The target is cob(III)alamin/cob(II)alamin reductase from Enterobacteriaceae, possibly a single domain of it: MDTVLVNAAECEPMLKVDQQLMAQQADRLIRGLGYAMTATGAREGIIALKAKYAPAIAALTPRLPEWARLHILPDVYPAGDEVLTIWLATGRRVPPAALPVSVGVVVNNVQTVLNIARAVEQAIR

The starting binder is a nanobody, numbered sequentially rather than by an antibody scheme: QVQLQESGGGLVQPGGSLRLSCAASGLTSTPDYMSWYRQAPGKERELVATTMVAEGTAQYADSVKGRFTISRDNAKNTVSLQMNSLKPEDTAVYYCNLLFVRGGWLTPYWGQGTQVTVSS

Predicted starting complex, target first:
């Protein structure tokens, strides 16, 4: 794996929870992304989110380390299209019937990454 | 070459008002987001207000809602922060921030900051 992608652009009515979590727990999200990169051997982390998520963007921007970046998706971007998200964020095309790992990308949602941080930090105290 | 210059900071009594301005030069395009952050001594830089330029809607930190208003001048190179009902807890260096999105990438620009001190 060379990239961990956090898909924060799922288009469900309850995605406000993810936006609030990113704004409130930006530091934990970034730590969880770092843990996921270590576990997969990835060298880059990407958080993909929609342009209208201004508070989340503002909370994350000053905290981003050099190995992570935000990718801003169009507001009309179809929800749940993981292949399109990977293409927009990385320029890579997942082949038909293939998984993101086939192009070196591991995809997680916001809550999974936050849970990774909680699990790792509880295990080391 | 993008340069941001904050102005309008100073010393004010509790309950008073200040208006911060941020002048941008060297712009080749319109920024996607304009924001104000602040940093008090010994604390991390925190978001105060942000606006998405295309929509013009604003979001505020809970601690300043109803007291602060972010606005953009019609000259489009200036973002302002009207600060009313100031409290000692608002004392901080205030920073202007512009974010540009190109091909999905974010490029931030920061000003040098302007000191706001609320004290009797």
């Amino acid at each position: 794996m060379d990239t961990v992608l956090v898909n924060a652009a799922e288009c469900e009515p309850m995605l406000k929870v993810d936006q609030q979590l990113m704004a409130q727990q930006a530091d934990r999200l970034i730590r969880g992304l770092g843990y996921a990169m270590t576990a997969t051997g990835a060298r880059e982390g990407i958080i993909a989110l929609k342009a209208k998520y201004a508070p989340a963007i503002a909370a994350l921007t000053p905290r981003l380390p050099e190995w992570a970046r935000l990718h801003i998706l169009p507001d009309v971007y179809p929800a749940g299209d993981e292949v399109l998200t990977i293409w927009l964020a990385t320029g890579r095309r997942v082949p038909p019937a293939a998984l993101p790992v086939s192009v070196g990308v591991v995809v997680n949602n916001v809550q999974t990454v936050l849970n990774i941080a909680r699990a790792v930090e509880q295990a080391i105290r | 070459q993008v340069q941001l210059q904050e102005s309008g900071g100073g010393l004010v009594q509790p309950g008073g008002s200040l208006r911060l301005s941020c002048a941008a030069s060297g712009l080749t395009s319109t920024p996607d987001y304009m924001s104000w952050y602040r940093q008090a001594p010994g604390k991390e830089r925190e978001l105060v207000a942000t606006t998405m330029v295309a929509e013009g809607t604003a979001q505020y930190a809970d601690s300043v809602k109803g007291r602060f208003t972010i606005s953009r001048d019609n000259a489009k190179n200036t973002v302002s922060l009207q600060m009313n009902s100031l409290k000692p807890e608002d004392t901080a260096v205030y920073y202007c921030n512009l974010l540009f999105v190109r091909g999905g990438w974010l490029t931030p620009y920061w000003g040098q900051g302007t000191q706001v001190t609320v004290s009797s």

The site spans a target helix carrying A54, I57, A58, T61 and P62, a strand from R69 to I72, and loop residues A51, K52 and D75. The binder's CDR1, CDR2 and framework cover the helix and nearby loops, while CDR3 lies along the strand. All structures and effects on binding described here come from computation, not experiment. The starting design is the current lead until a variant beats it.

## Trial 1

What does G104V do in the binder's CDR3?

It is predicted to be very harmful. The glycine forms a backbone hydrogen bond with target I72, and the valine variant cannot be placed reliably on the target. A branched side chain may disfavor the loop shape needed for that bond.

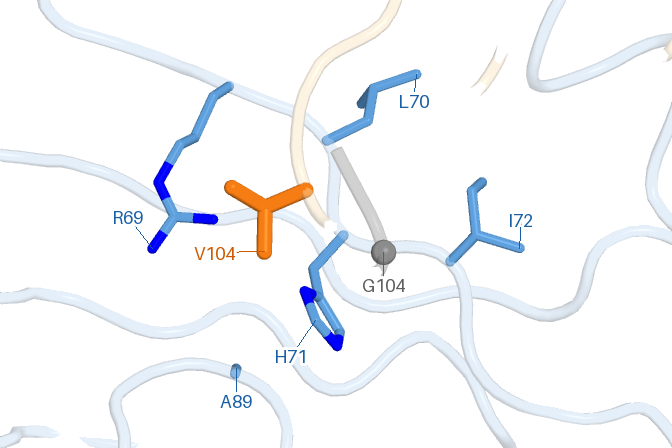
Binder G104V near target R69, L70, H71 and I72, with the old residue gray, the new side chain orange and the target's residues blue. Dashes in these pictures mark polar contacts in a single prediction; the description keeps to bonds found in a majority of the models.

## Trial 2

How does M52R+E55D fare in CDR2?

It comes out far behind in the prediction. Binder M52 rests against target A51 and K52, while binder E55 sits near the similarly charged target D75. The mutations add a positive charge and shorten the acid, but without a dependable pose, neither can be singled out.

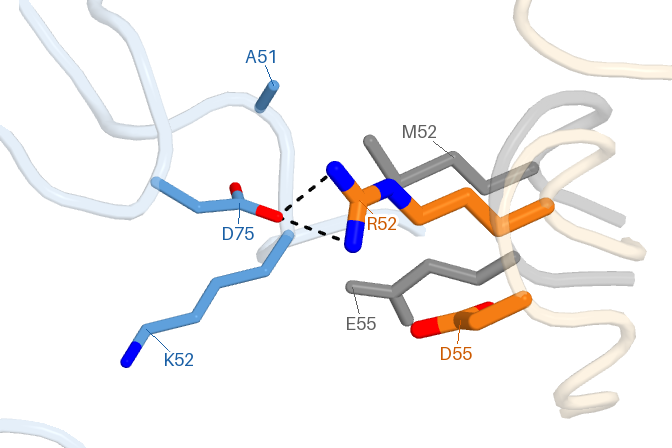
Binder M52R+E55D beside target A51, K52 and D75.

## Trial 3

What follows from changing two aromatics with Y33F+W105E?

The modelled interaction gets much weaker, and the binder's placement becomes uncertain. Phenylalanine lacks the hydroxyl that links CDR1's Y33 to the backbone of target A51. Glutamate could attract target R69, but sacrifices the broad CDR3 ring lying against it. Either loss could matter.

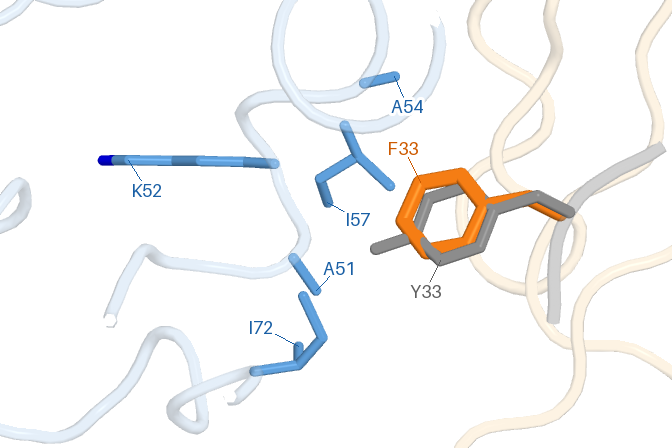
Binder Y33F among target A51, A54 and I57.

## Trial 4

What is the effect of L99F, at the base of CDR3?

It is expected to hurt badly. Binder L99 only grazes target I57 and T61, yet the larger ring yields no trustworthy complex. There may be less room here than such light contact suggests.

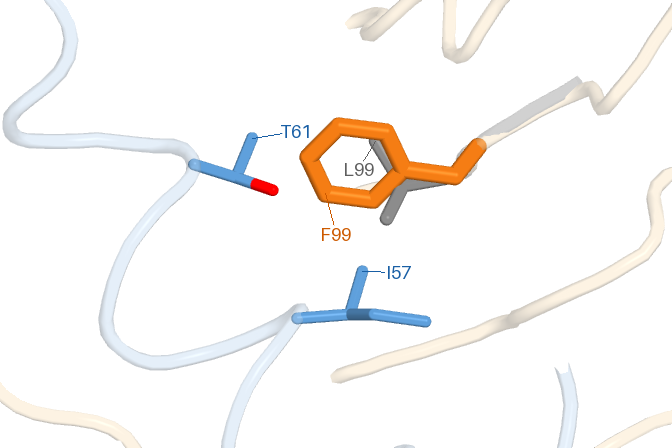
Binder L99F, overlaid on the earlier design's pose, near target I57 and T61.

## Trial 5

How does Y33I compare with the current lead?

It is predicted to be strongly deleterious. The tyrosine touches target A51, A54 and I57, besides bonding to the A51 backbone. Isoleucine has neither its reach nor its hydroxyl, which may be why no convincing pose emerges.

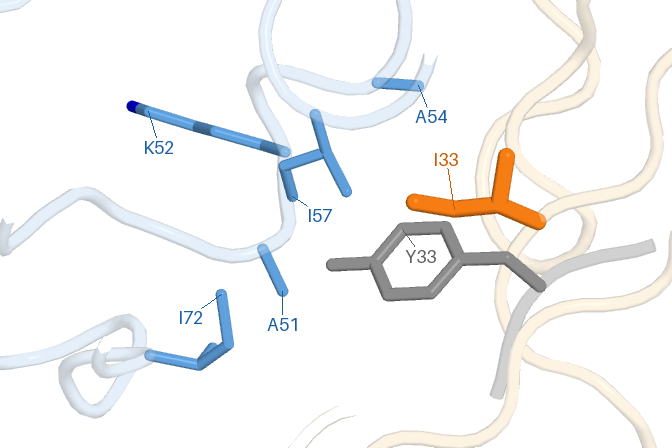
Binder Y33I among target A51, A54 and I57.

## Trial 6

What happens when G103E+G104R puts charges into CDR3?

The pair falls far behind in the prediction, with no reliable placement. Binder G103 brushes target H71, and binder G104 pairs with the backbone of target I72. As with G104V, losing glycine's flexibility may distort the turn, though the charges could also contribute.

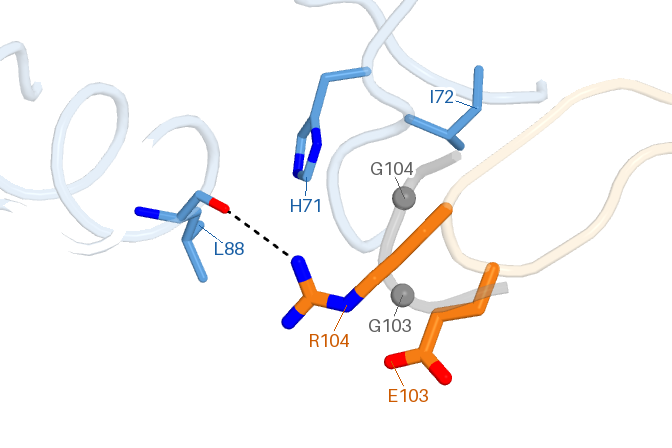
Binder G103E+G104R near target H71, I72 and L88.

## Trial 7

Where does T50N+W105G leave the design?

Its modelled interaction is much weaker, and its pose is unresolved. CDR2's T50 normally meets target A54 and A58, small nonpolar residues that may suit asparagine poorly. Glycine also removes the binder side chain covering target R69, so the cause is ambiguous.

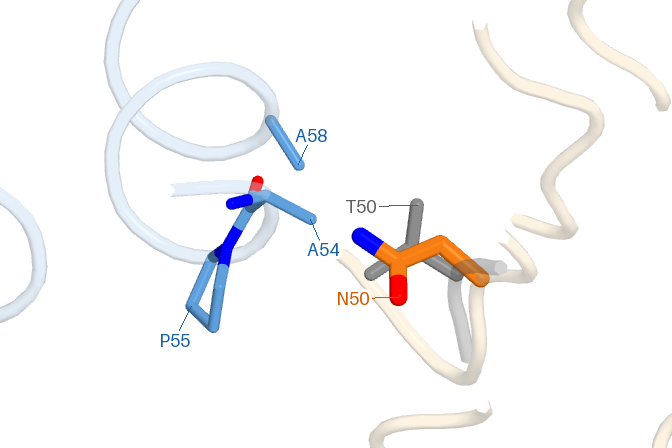
Binder T50N, overlaid on the earlier design's pose, near target A54, P55 and A58.

## Trial 8

What does M52R+A58I do in CDR2?

It is predicted to be highly beneficial and becomes the current lead. Binder R52 keeps methionine's contacts with target A51 and K52 and adds a salt bridge to target D75, although binder Y33 loses its packing against A51. Binder position 58 has no persistent target contact before or after.

The salt bridge is an appealing explanation, but M52R also appears in trial 2. Its partner mutation evidently matters, so arginine cannot take sole credit.

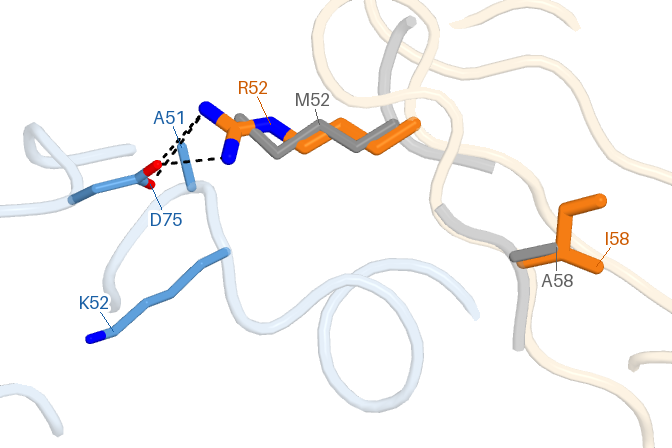
Binder M52R+A58I with target A51, K52 and D75.

## Trial 9

How does the current lead respond to R52K+W105E?

The pair is expected to hurt severely and leaves no dependable pose. Lysine keeps the charge but may reach target D75 less well than arginine. This is also another setback involving binder W105, which hints that its ring matters, though each case includes a second mutation.

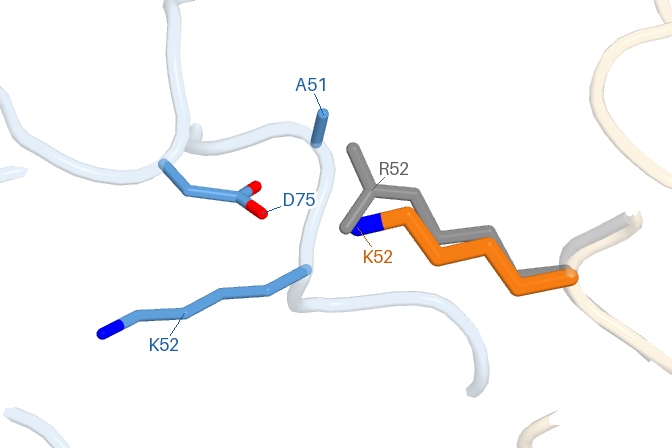
Binder R52K, overlaid on the earlier design's pose, near target A51, K52 and D75.

## Trial 10

What comes of T50L, facing the target helix?

It is predicted to be helpful and is carried forward. Leucine touches target A58, where threonine touches both A54 and A58. Elsewhere, binder R45 gains contact with target P62 and binder W105 with target I46 and L70, while binder Y33 leaves target A54. The more hydrophobic side chain may help by subtly reseating the binder.

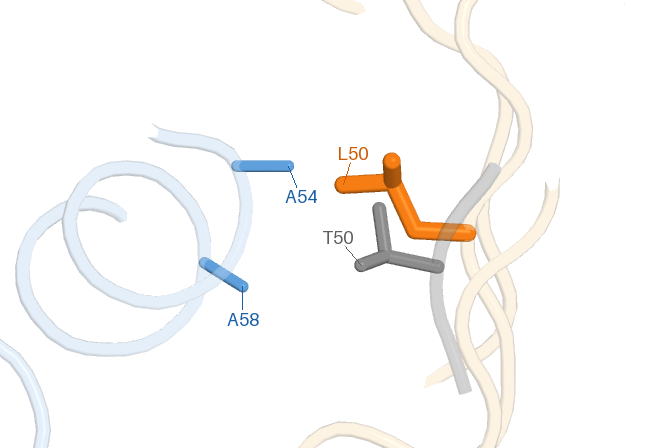
Binder T50L opposite target A54 and A58.

## Trial 11

How does L99A+G103N play out in CDR3?

It comes out ahead in the prediction, and both mutations join the current lead. Alanine gives up leucine's faint contacts, while asparagine, like glycine, only skims target H71. The gains lie elsewhere: binder L50, L106 and P108 now meet target A54, I57 and T61, respectively. A smaller residue 99 may let the binder settle closer, consistent with L99F, but the two mutations are not tested separately.

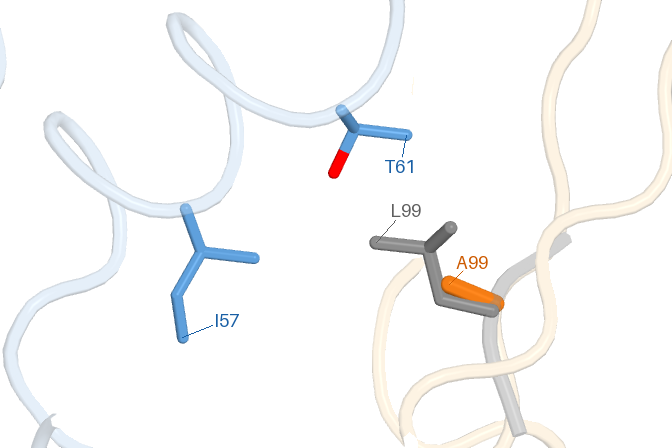
Binder L99A near target I57 and T61.

## Trial 12

What results from R52W+G104L?

The modelled interaction gets far weaker. Tryptophan lies against target A51 and K52 but forfeits the D75 salt bridge. Leucine keeps the backbone bond to target I72 and adds contacts with target H71, P74 and L88. Meanwhile, binder L50 and L106 lose target A54 and I57, respectively. The added packing apparently cannot repay these losses.

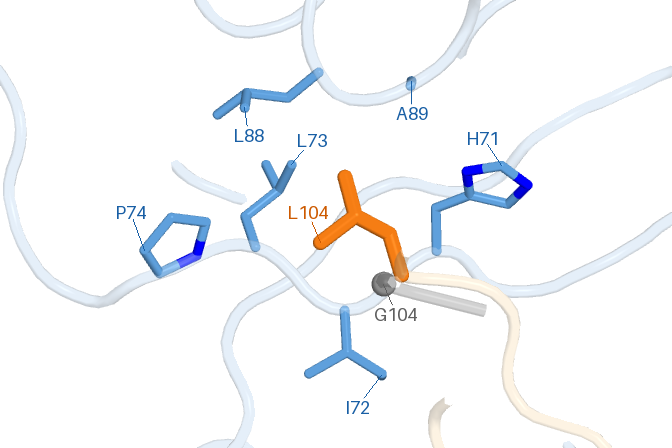
Binder G104L among target H71, I72, P74 and L88.

## Trial 13

What if two leucines change size, as in L50W+L106V?

This is predicted to be very harmful, with no credible pose. Tryptophan may crowd the helix at target A54. Valine may be too short to span target I57, L70 and I72 as binder L106 does. Either could be responsible.

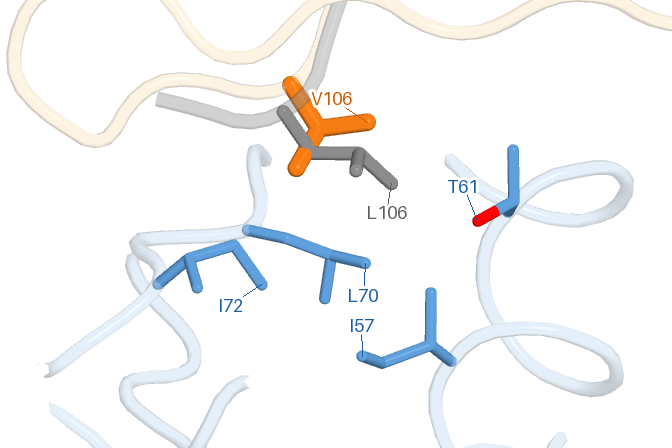
Binder L106V near target I57, T61, L70 and I72.

## Trial 14

How does L50T+R52Y measure up?

It is predicted to be about neutral, so the current lead stays. Tyrosine touches target A51 and K52 and replaces the salt bridge to D75 with a hydrogen bond. Threonine meets target A54 and A58, while binder R45 loses target P62. Since this reverses the helpful T50L without a clear cost, tyrosine seems a workable partner for D75.

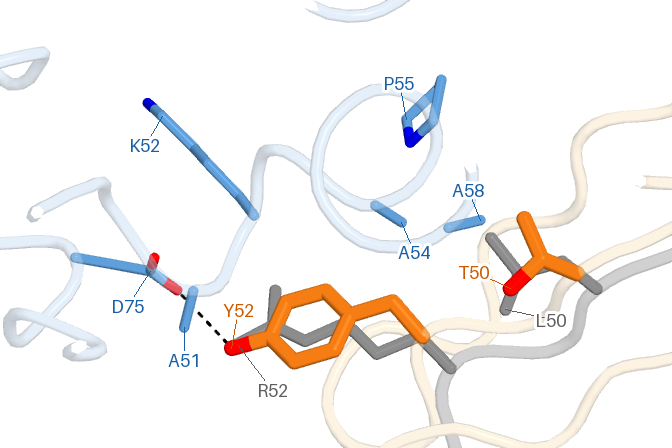
Binder L50T+R52Y with target A51, K52, A54, A58 and D75.

## Trial 15

What does L106D do between the target's helix and strand?

It comes out behind in the prediction. Aspartate retains the backbone bond to target L70 and contact with L70 and I72, but trades packing against target I57 for a hydrogen bond to T61. That bond probably fails to offset placing a charge among nonpolar side chains.

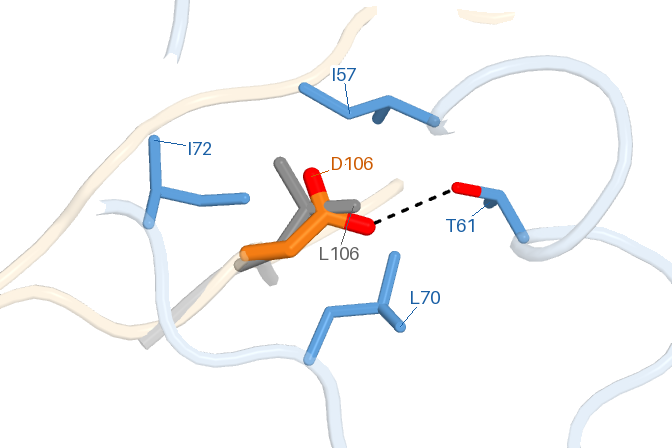
Binder L106D near target I57, T61, L70 and I72.

## Trial 16

What is the effect of V101E in CDR3?

It is expected to hurt greatly. Both side chains touch target I72, and binder L50 loses contact with target A54. This small change in contacts hardly explains so large an effect, but shielding glutamate from water beside isoleucine may be costly.

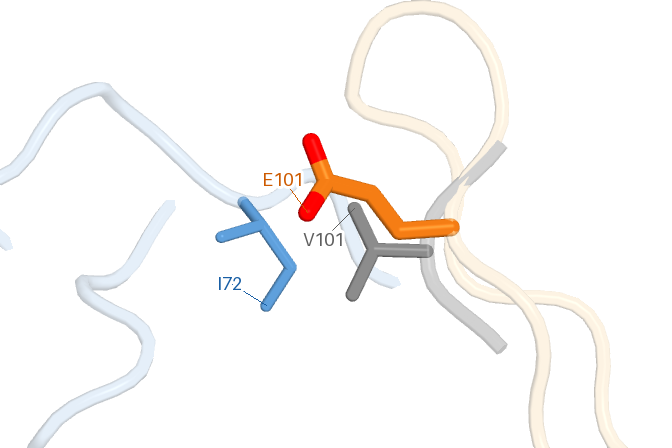
Binder V101E beside target I72.

## What the target wants

The best design carries T50L+M52R+A58I+L99A+G103N and, with a confidently modelled interface, comes out far ahead of the start in the prediction: QVQLQESGGGLVQPGGSLRLSCAASGLTSTPDYMSWYRQAPGKERELVALTRVAEGTIQYADSVKGRFTISRDNAKNTVSLQMNSLKPEDTAVYYCNLAFVRNGWLTPYWGQGTQVTVSS

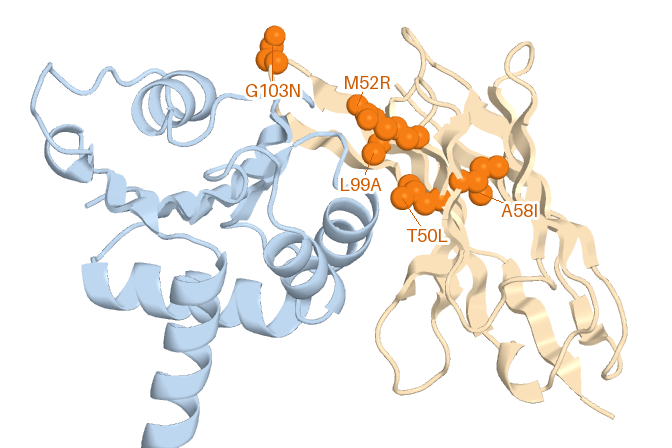
The whole final complex, with the target pale blue, the binder pale orange and side chains that differ from the start as orange spheres.

Along the target strand, the predictions favor nonpolar binder residues V101 and L106 against target I72, with backbone hydrogen bonds from binder G104 and L106. The broad ring of binder W105 probably matters too, though it is never changed alone.

Over the target helix, they favor binder Y33, whose hydroxyl reaches the backbone of target A51, leucine at 50 and probably a small residue at 99. Framework residues Y37, R45, L47 and W110 complete this surface. Binder position 52 appears to suit a side chain that both packs against target A51 and bonds to target D75, as arginine and tyrosine do.

The predictions argue against acids at binder positions 101 and 106, extra bulk at 99, and replacing Y33 or G104.